A tyrosine sat on a loop at one end of our site, beside a stretch of helical surface rich in leucine and valine. The target was an anti-sigma factor antagonist from Bacteroidota, and the binder an antibody Fv. Every structure and outcome here came from a prediction model, so real binding may differ.

Target: MTIQEHPQDTYITLVPHGELDANSSVHLDERIQALIEQGQVNIHIDGADIQYISSAGLGVFVSYLDEVAEQGGKFVLSSLRESVRDVFVILGLDQLDNLIIVERTEDVPAHF

Starting design: VH: QVQLKQSGAELMKPGASVKISCKATGYTFKRYSMEWVKQRPGHGLEWIGEILPSLGRSNYNEKFKGKATLTADTSSNTAYMQLSSLTSEDSAVYYCARHPFYTRGRTIGSGFQFWGQGTSVTVSS VL: DIQLTQSPASLSASVGETVTITCRASGNVTNEFAWYQQKQGKSPQLLVYNADKLADGVPSRFSGSGSGTQYSLKINSLQPEDFGNYYCQHFYGLRYTFGGGTKLELK

This is the structural model for those sequences.
């Protein structure tokens, strides 16, 4: 699993490739932790190449929601395939104020 | 040390409701999910559902939707399961178990590492 | 939901023997796969997580393996304390399904 990064003006885009499971989610977790420690709390995930997400993968986002919100930031996820988005919906993560799911990546800037 | 202490055995009448508690100590309650598992005598383990205390949200096995209701109280680090409309099929031992849904810094991925001692529920006829 | 067929349902073996318990999934699951031991009257105890990782305090005579639809728990050189029930579990799609169990008895 690899993660490409694209800094934007007011947020950063992370592009994970592959599966986010108990083994691979550590890479995303470490990267998000580092970004938050550096003061970047506006984080976009381009999910077009996420093939699967487990509870461990979802947990990466859940673990940082309070801290991100306290600093005025949010997660925006785009281009999730249906099977991946459905996992977020099972726990109602799509209904949170600071985790936003959009269909298309071009819609992301409007949410930051 | 991590401990999950469940409430005591219950003898219930058909049609009643029962609420089982699972008090957690020794870890940050909001950083893990709490799972509930049913085991009838002579049967295996059956996953009921989970609650994420940080979000107050639950994920149920479809078989137990309408039967079980999961809640958590983060001020007392206690998870609860309520079973409604009890029948003899609900007579079982019920376990709570901690699942590392996620922890920062990675420790254990998949697996229910810590279990409560179990709560026996008996529904009389 | 993806179901688990655990085999054998029961197994008799002697101290010192090596045994293998298997679980077959009805569809592909990920490496997020666990094995548990349950002794009479006790709570289950985690043996293996993520298919092949030993939980803390579990003796090295236990090992897990597998991928896709086929998973195994191997116990080398059985000890008296190893007799009891064993369960597999997958975590795919936020469904935490257990296998039917294997009772391991002293021959």
């Amino acid at each position: 699993m690899t993660i490409q990064e694209h800094p934007q003006d007011t947020y950063i885009t992370l592009v994970p490739h592959g599966e986010l499971d108990a083994n691979s989610s550590v890479h995303l977790d470490e990267r998000i932790q580092a970004l938050i420690e550096q003061g970047q709390v506006n984080i976009h995930i381009d999910g077009a190449d996420i093939q699967y997400i487990s509870s461990a993968g979802l947990g990466v986002f859940v673990s940082y929601l309070d801290e991100v919100a306290e600093q005025g930031g949010k997660f925006v996820l785009s281009s999730l395939r249906e099977s991946v988005r459905d996992v977020f919906v099972i726990l109602g993560l799509d209904q949170l104020d600071n985790l936003i799911i959009v269909e298309r990546t071009e819609d992301v800037p409007a949410h930051f | 040390q991590v401990q999950l202490k469940q409430s005591g055995a219950e003898l219930m009448k058909p049609g009643a409701s029962v609420k089982i508690s699972c008090k957690a100590t020794g870890y940050t309650f909001k950083r893990y999910s709490m799972e509930w598992v049913k085991q009838r005598p002579g049967h295996g383990l059956e996953w009921i559902g989970e609650i994420l205390p940080s979000l107050g949200r639950s994920n149920y096995n479809e078989k137990f939707k309408g039967k079980a209701t999961l809640t958590a109280d983060t001020s007392s680090n206690t998870a609860y399961m309520q079973l409604s409309s009890l029948t003899s099929e609900d007579s079982a031992v019920y376990y709570c178990a901690r699942h590392p849904f996620y922890t920062r810094g990675r420790t254990i991925g998949s697996g229910f590492q810590f279990w409560g001692q179990g709560t026996s529920v008996t529904v009389s006829s | 939901d993806i179901q688990l067929t655990q085999s054998p349902a029961s197994l008799s073996a002697s101290v010192g023997e090596t045994v293998t318990i298997t679980c077959r999934a009805s569809g592909n699951v990920t490496n997020e796969f666990a094995w548990y031991q349950q002794k009479q009257g006790k709570s289950p105890q985690l043996l293996v997580y993520n298919a092949d990782k030993l939980a803390d305090g579990v003796p090295s005579r236990f090992s897990g393996s597998g991928s896709g639809t086929q998973y195994s728990l191997k116990i080398n050189s059985l000890q008296p304390e190893d007799f009891g029930n064993y369960y597999c579990q997958h975590f795919y799609g936020l469904r935490y399904t257990f296998g039917g169990g294997t009772k391991l008895e002293l021959k």

We numbered each chain sequentially, without an antibody numbering scheme. Each step began from the best design so far and was compared with it.

## Step 1: Heavy 55 and 104

Carrying heavy Leu55→Asn + Arg104→Leu, the binder was predicted to bind far more weakly. Leu55 in CDR-H2 had rested on target Val62, while Arg104 in CDR-H3 had formed a salt bridge with target Glu67. The variant could not be placed reliably, and either loss might have mattered.

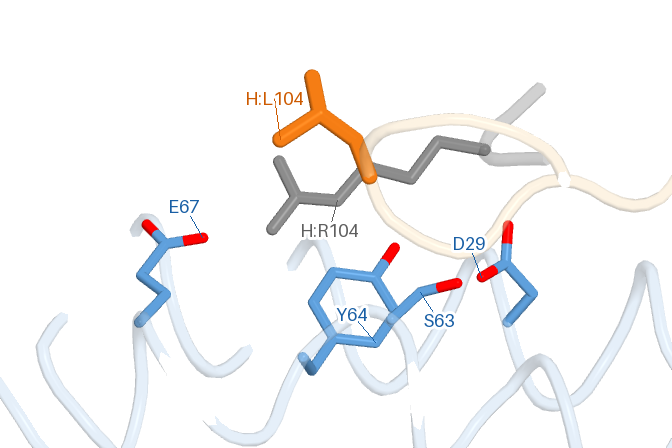
Heavy Arg104→Leu near target Asp29, Ser63, Tyr64 and Glu67, with the old side chain gray, the new one orange and target residues blue. These views use one predicted model apiece and draw its polar contacts as dashes; the text follows the consensus of the predictions, so the two can differ.

## Step 2: Heavy 106

With heavy Arg106→Val in place, predicted binding stayed about the same. This CDR-H3 arginine had leaned on target Val26, whereas valine found no lasting partner. The contact seemed dispensable, but we kept the starting design.

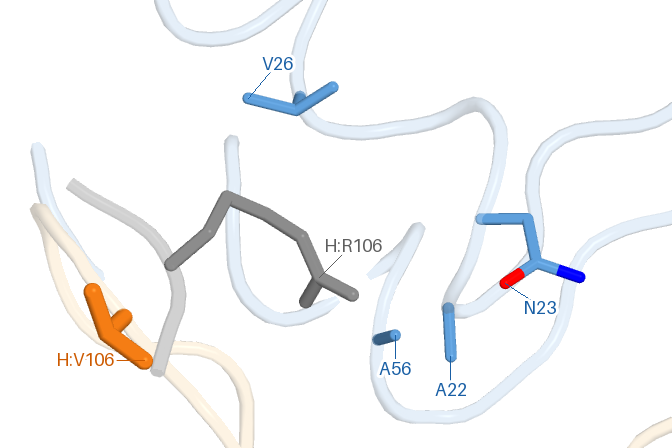
Heavy Arg106→Val near target Ala22, Asn23, Val26 and Ala56.

## Step 3: Heavy 58 and light 94

The model suggested that heavy Ser58→His + light Leu94→Gln loosened binding. Position 58 in CDR-H2 only grazed the target either way. In CDR-L3, glutamine kept leucine's contacts with target Ser55, Val87 and Leu91 and added hydrogen bonds to Ser55. Those may not have repaid putting a polar amide on a greasy patch.

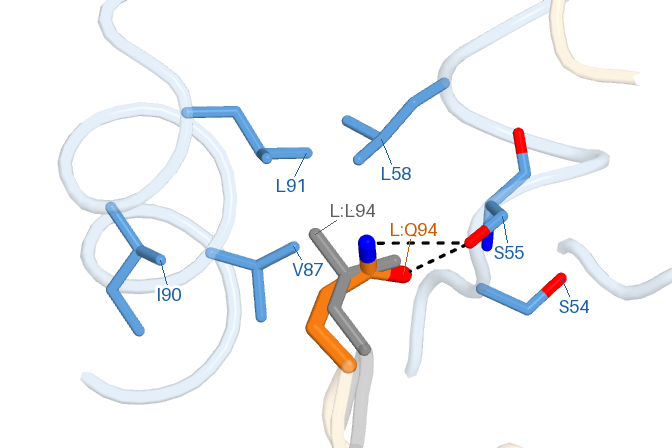
Light Leu94→Gln near target Ser55, Val87 and Leu91.

## Step 4: Heavy 105 and light 32

For heavy Gly105→His + light Glu32→Met, the prediction was a large affinity loss. Glu32 in CDR-L1 had hydrogen-bonded to target Ser54 and the Ala22 backbone, which methionine could not replicate; it lay against target Tyr52 instead. In CDR-H3, histidine lost glycine's faint touch on target Asp29. The missing hydrogen bonds were a plausible cause.

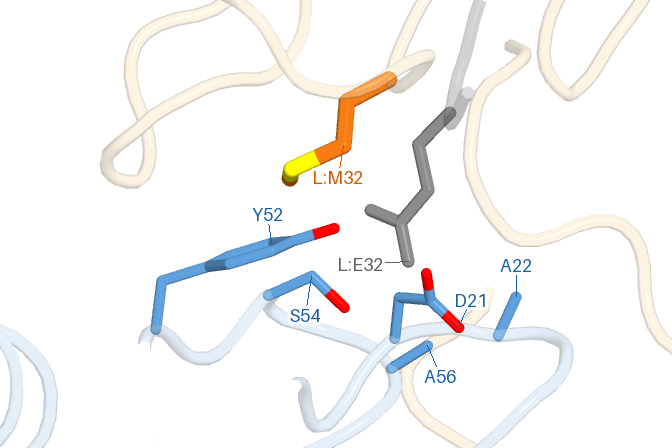
Light Glu32→Met near target Ala22, Tyr52 and Ser54.

## Step 5: Heavy 55 and 101

Carrying heavy Leu55→Phe + Phe101→Arg, the binder had a much weaker predicted interaction. Phe101 in CDR-H3 had covered target Ser55, Leu58, Gly59 and Leu91, a largely nonpolar surface ill suited to a charge. With no trustworthy pose, we could not separate that from the added bulk at heavy 55.

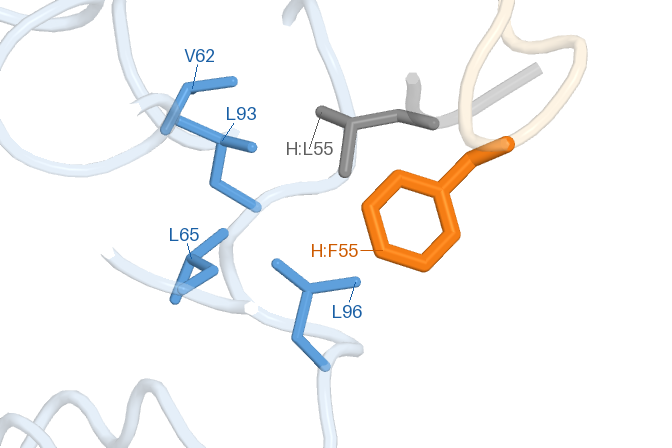
Heavy Leu55→Phe, laid onto the earlier design's pose, near target Val62, Leu65, Leu93 and Leu96.

## Step 6: Heavy 55 and 58

With heavy Leu55→Gly + Ser58→Leu, expected binding was far worse. Glycine removed the side chain that had met target Val62, and the binder's placement became uncertain. Leu55 looked important, although it was never changed alone.

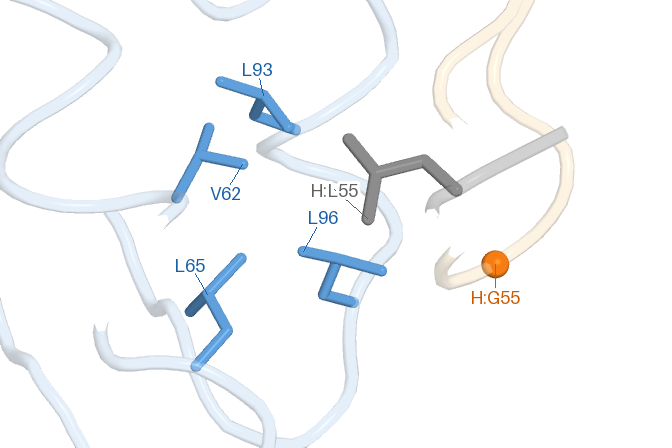
Heavy Leu55→Gly near target Val62, Leu65, Leu93 and Leu96.

## Step 7: Heavy 58 and 102

Modelling indicated that heavy Ser58→Met + Tyr102→Lys loosened binding. Methionine stayed peripheral. In CDR-H3, tyrosine had lain on target Gly59; lysine also reached target Ser63 and made a salt bridge with Asp29. These added contacts did not explain the decline.

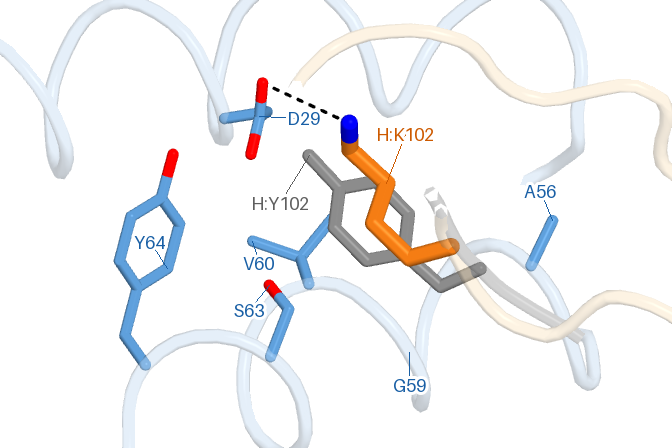
Heavy Tyr102→Lys near target Asp29, Gly59 and Ser63.

## Step 8: Light 93 and 94

Light Gly93→Asn + Leu94→Gly brought a steep predicted drop in affinity. The Gly93 backbone had hydrogen-bonded to target Tyr52, and Leu94 had covered target Val87 and Leu91. No dependable pose emerged, perhaps because that hydrophobic cover was gone.

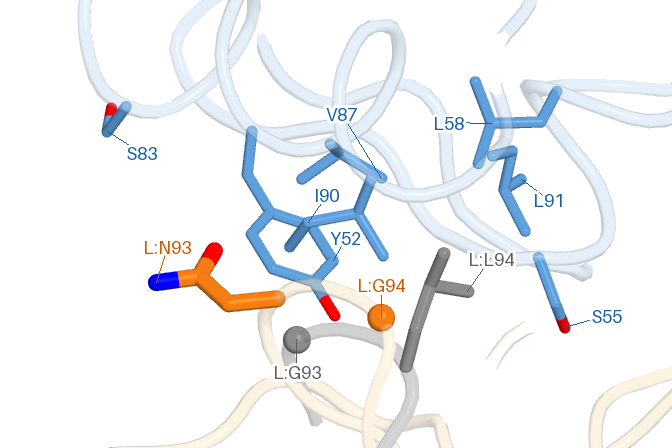
Light Gly93→Asn + Leu94→Gly near target Tyr52, Val87 and Leu91.

## Step 9: Heavy 57 and 59

Carrying heavy Arg57→Ser + Asn59→Arg, the binder was expected to hold far more weakly. In CDR-H2, Arg57 had lain along target Leu91 and Gly92; serine offered just a hydrogen bond to the Leu91 backbone. Position 59 still met target Ile90. Losing the long side chain's packing may have contributed.

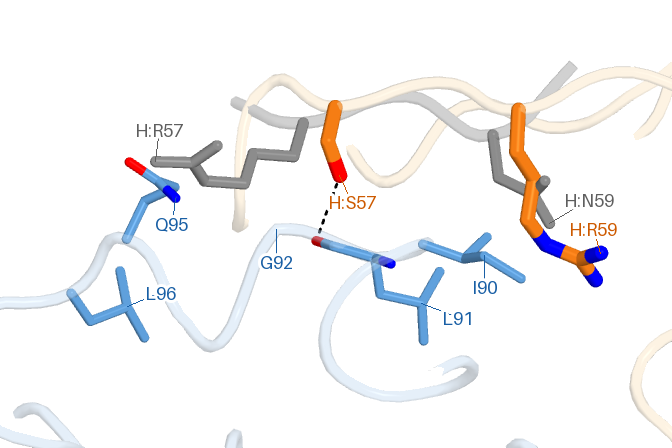
Heavy Arg57→Ser + Asn59→Arg near target Ile90, Leu91 and Gly92.

## Step 10: Heavy 54

With heavy Ser54→Asp, predicted binding hardly moved. This CDR-H2 serine had brushed target Val62, and aspartate sat near the like charge of target Asp66. Water may have screened the repulsion. We did not keep it.

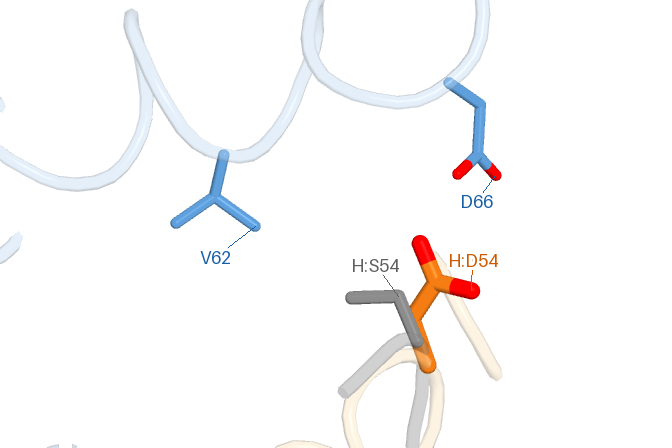
Heavy Ser54→Asp near target Val62 and Asp66.

## Step 11: Light 91

The model suggested that light Phe91→Val loosened binding. Both residues only skimmed target Tyr52, so direct contacts gave no explanation. The ring may have supported the antibody's own loops from CDR-L3.

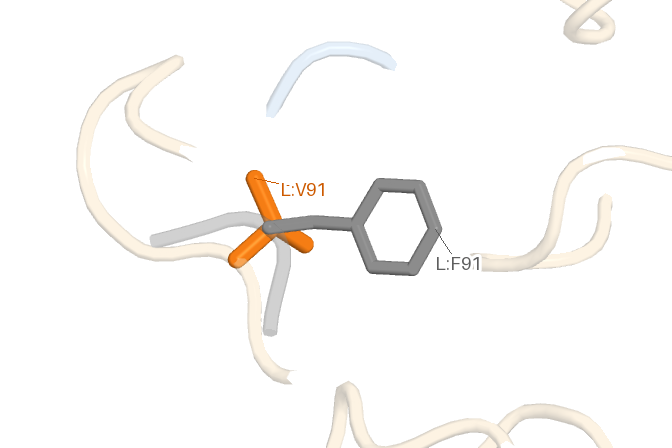
Light Phe91→Val, with no target residue close enough to be drawn.

## Step 12: Heavy 102

For heavy Tyr102→Glu, the prediction was an affinity gain, and it became the best design so far. The contact moved from target Gly59 to Val62 and Ser63. Nearby, the heavy Thr103 and Arg104 backbones gained hydrogen bonds to target Ser63 and Asp29, respectively, although Arg104 left target Tyr64. Glutamate apparently let CDR-H3 settle better against the helices.

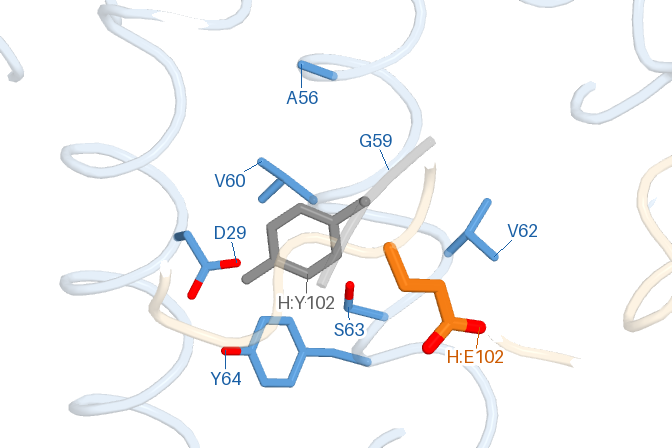
Heavy Tyr102→Glu near target Asp29, Gly59, Val62 and Ser63.

## Step 13: Heavy 108 and light 93

Carrying heavy Ile108→Tyr + light Gly93→Phe, the binder roughly matched the best design so far in predicted strength. Phenylalanine kept the backbone bond to target Tyr52 and added packing on Tyr52, Ser83 and Val87. In CDR-H3, tyrosine gave up isoleucine's contact with target Ala56 and merely grazed Ala22. The effects may have cancelled, and we kept neither.

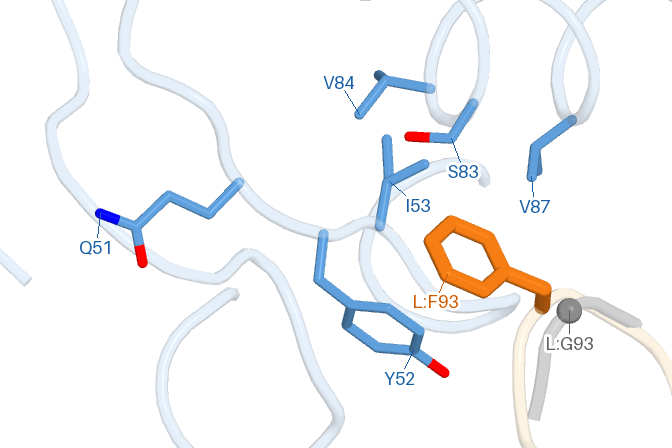
Light Gly93→Phe near target Tyr52, Ser83 and Val87.

## Step 14: Heavy 102

With heavy Glu102→Val, expected binding was worse. Valine still met target Val62 and Ser63, but heavy Thr103 and Arg104 lost their hydrogen bonds to target Asp29. Glutamate's advantage therefore seemed to lie in how the neighbouring loop sat.

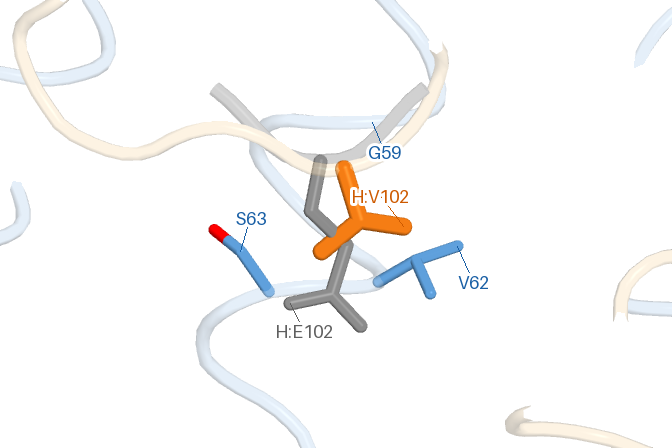
Heavy Glu102→Val near target Gly59, Val62 and Ser63.

## Step 15: Light 91 and 92

Modelling indicated that light Phe91→Trp + Tyr92→Val loosened binding greatly. Tryptophan made only glancing contact, and valine replaced a broad ring against target Tyr52. Light Glu32 also lost its packing on target Ala22, suggesting a disturbance beyond CDR-L3.

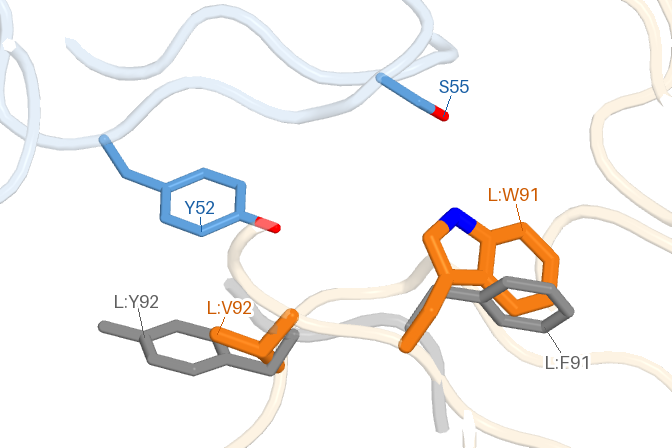
Light Phe91→Trp + Tyr92→Val near target Tyr52 and Ser55.

## Step 16: Heavy 101 and light 93

Heavy Phe101→Trp + light Gly93→Pro brought a large predicted affinity loss. Tryptophan kept most of phenylalanine's contacts but missed target Val62, and CDR-H3 lost backbone bonds to target Ser63 and Asp29. Proline, which lacks a backbone NH, touched target Tyr52 and Val87 but lost the hydrogen bond to Tyr52. Either substitution could have been responsible.

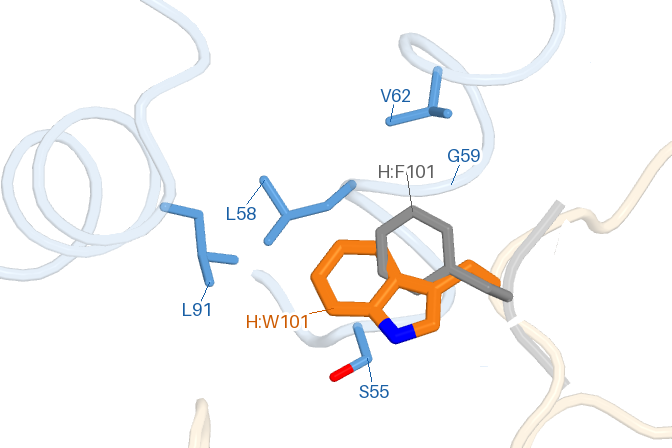
Heavy Phe101→Trp near target Leu58, Val62 and Leu91.

## Step 17: Heavy 52 and 108

Carrying heavy Leu52→Val + Ile108→Tyr, the binder was predicted to bind more strongly, and we kept both. In CDR-H2, valine preserved the contact with target Leu91. Tyrosine extended from target Ala56 to Ala22 and Ser55, hydrogen-bonding to the serine. It had only grazed the target in step 13, so its fit seemed to depend on context, and neither substitution earned sole credit.

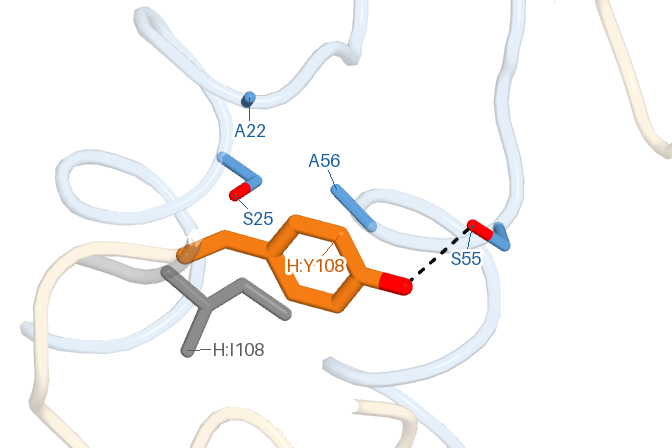
Heavy Ile108→Tyr near target Ala22, Ser55 and Ala56.

## What the target wanted

The best design overall carried heavy Leu52→Val + Tyr102→Glu + Ile108→Tyr. Its modelled interface was confident, and its predicted binding far exceeded that of the start.

Final design: VH: QVQLKQSGAELMKPGASVKISCKATGYTFKRYSMEWVKQRPGHGLEWIGEIVPSLGRSNYNEKFKGKATLTADTSSNTAYMQLSSLTSEDSAVYYCARHPFETRGRTYGSGFQFWGQGTSVTVSS VL: DIQLTQSPASLSASVGETVTITCRASGNVTNEFAWYQQKQGKSPQLLVYNADKLADGVPSRFSGSGSGTQYSLKINSLQPEDFGNYYCQHFYGLRYTFGGGTKLELK

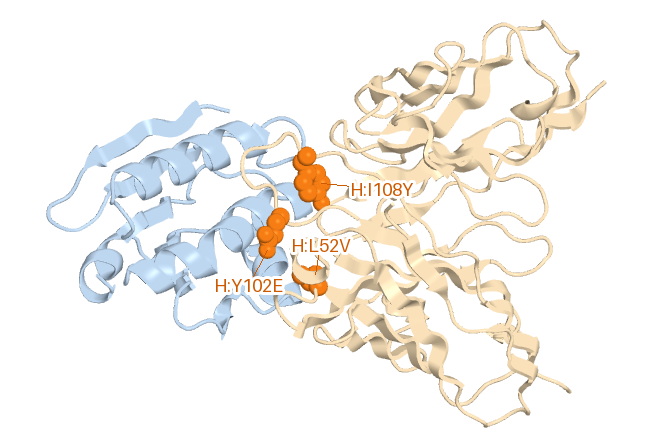
The final complex, with the target pale blue, the binder pale orange and side chains differing from the start as orange spheres.

The predictions favored hydrophobic cover for target Leu58, Val62, Val87, Ile90 and Leu91, supplied by heavy Val52, Leu55 and Phe101 and light Leu94, with the long heavy Arg57 alongside. Around that patch they favored well-placed polar groups: glutamate at heavy 102, with the following residues bonding to target Asp29 and Ser63; heavy Tyr108 at target Ser55; and light Glu32 at target Ala22 and Ser54. Target Tyr52 appeared to suit a ring at light 92 and a free backbone NH at light 93.

They disfavored valine at heavy 102 or light 91 and, on the less certain evidence of paired substitutions, polar or tiny residues on the hydrophobic patch, larger rings at heavy 55 or 101, and proline at light 93. Extra contacts alone did not ensure a better prediction.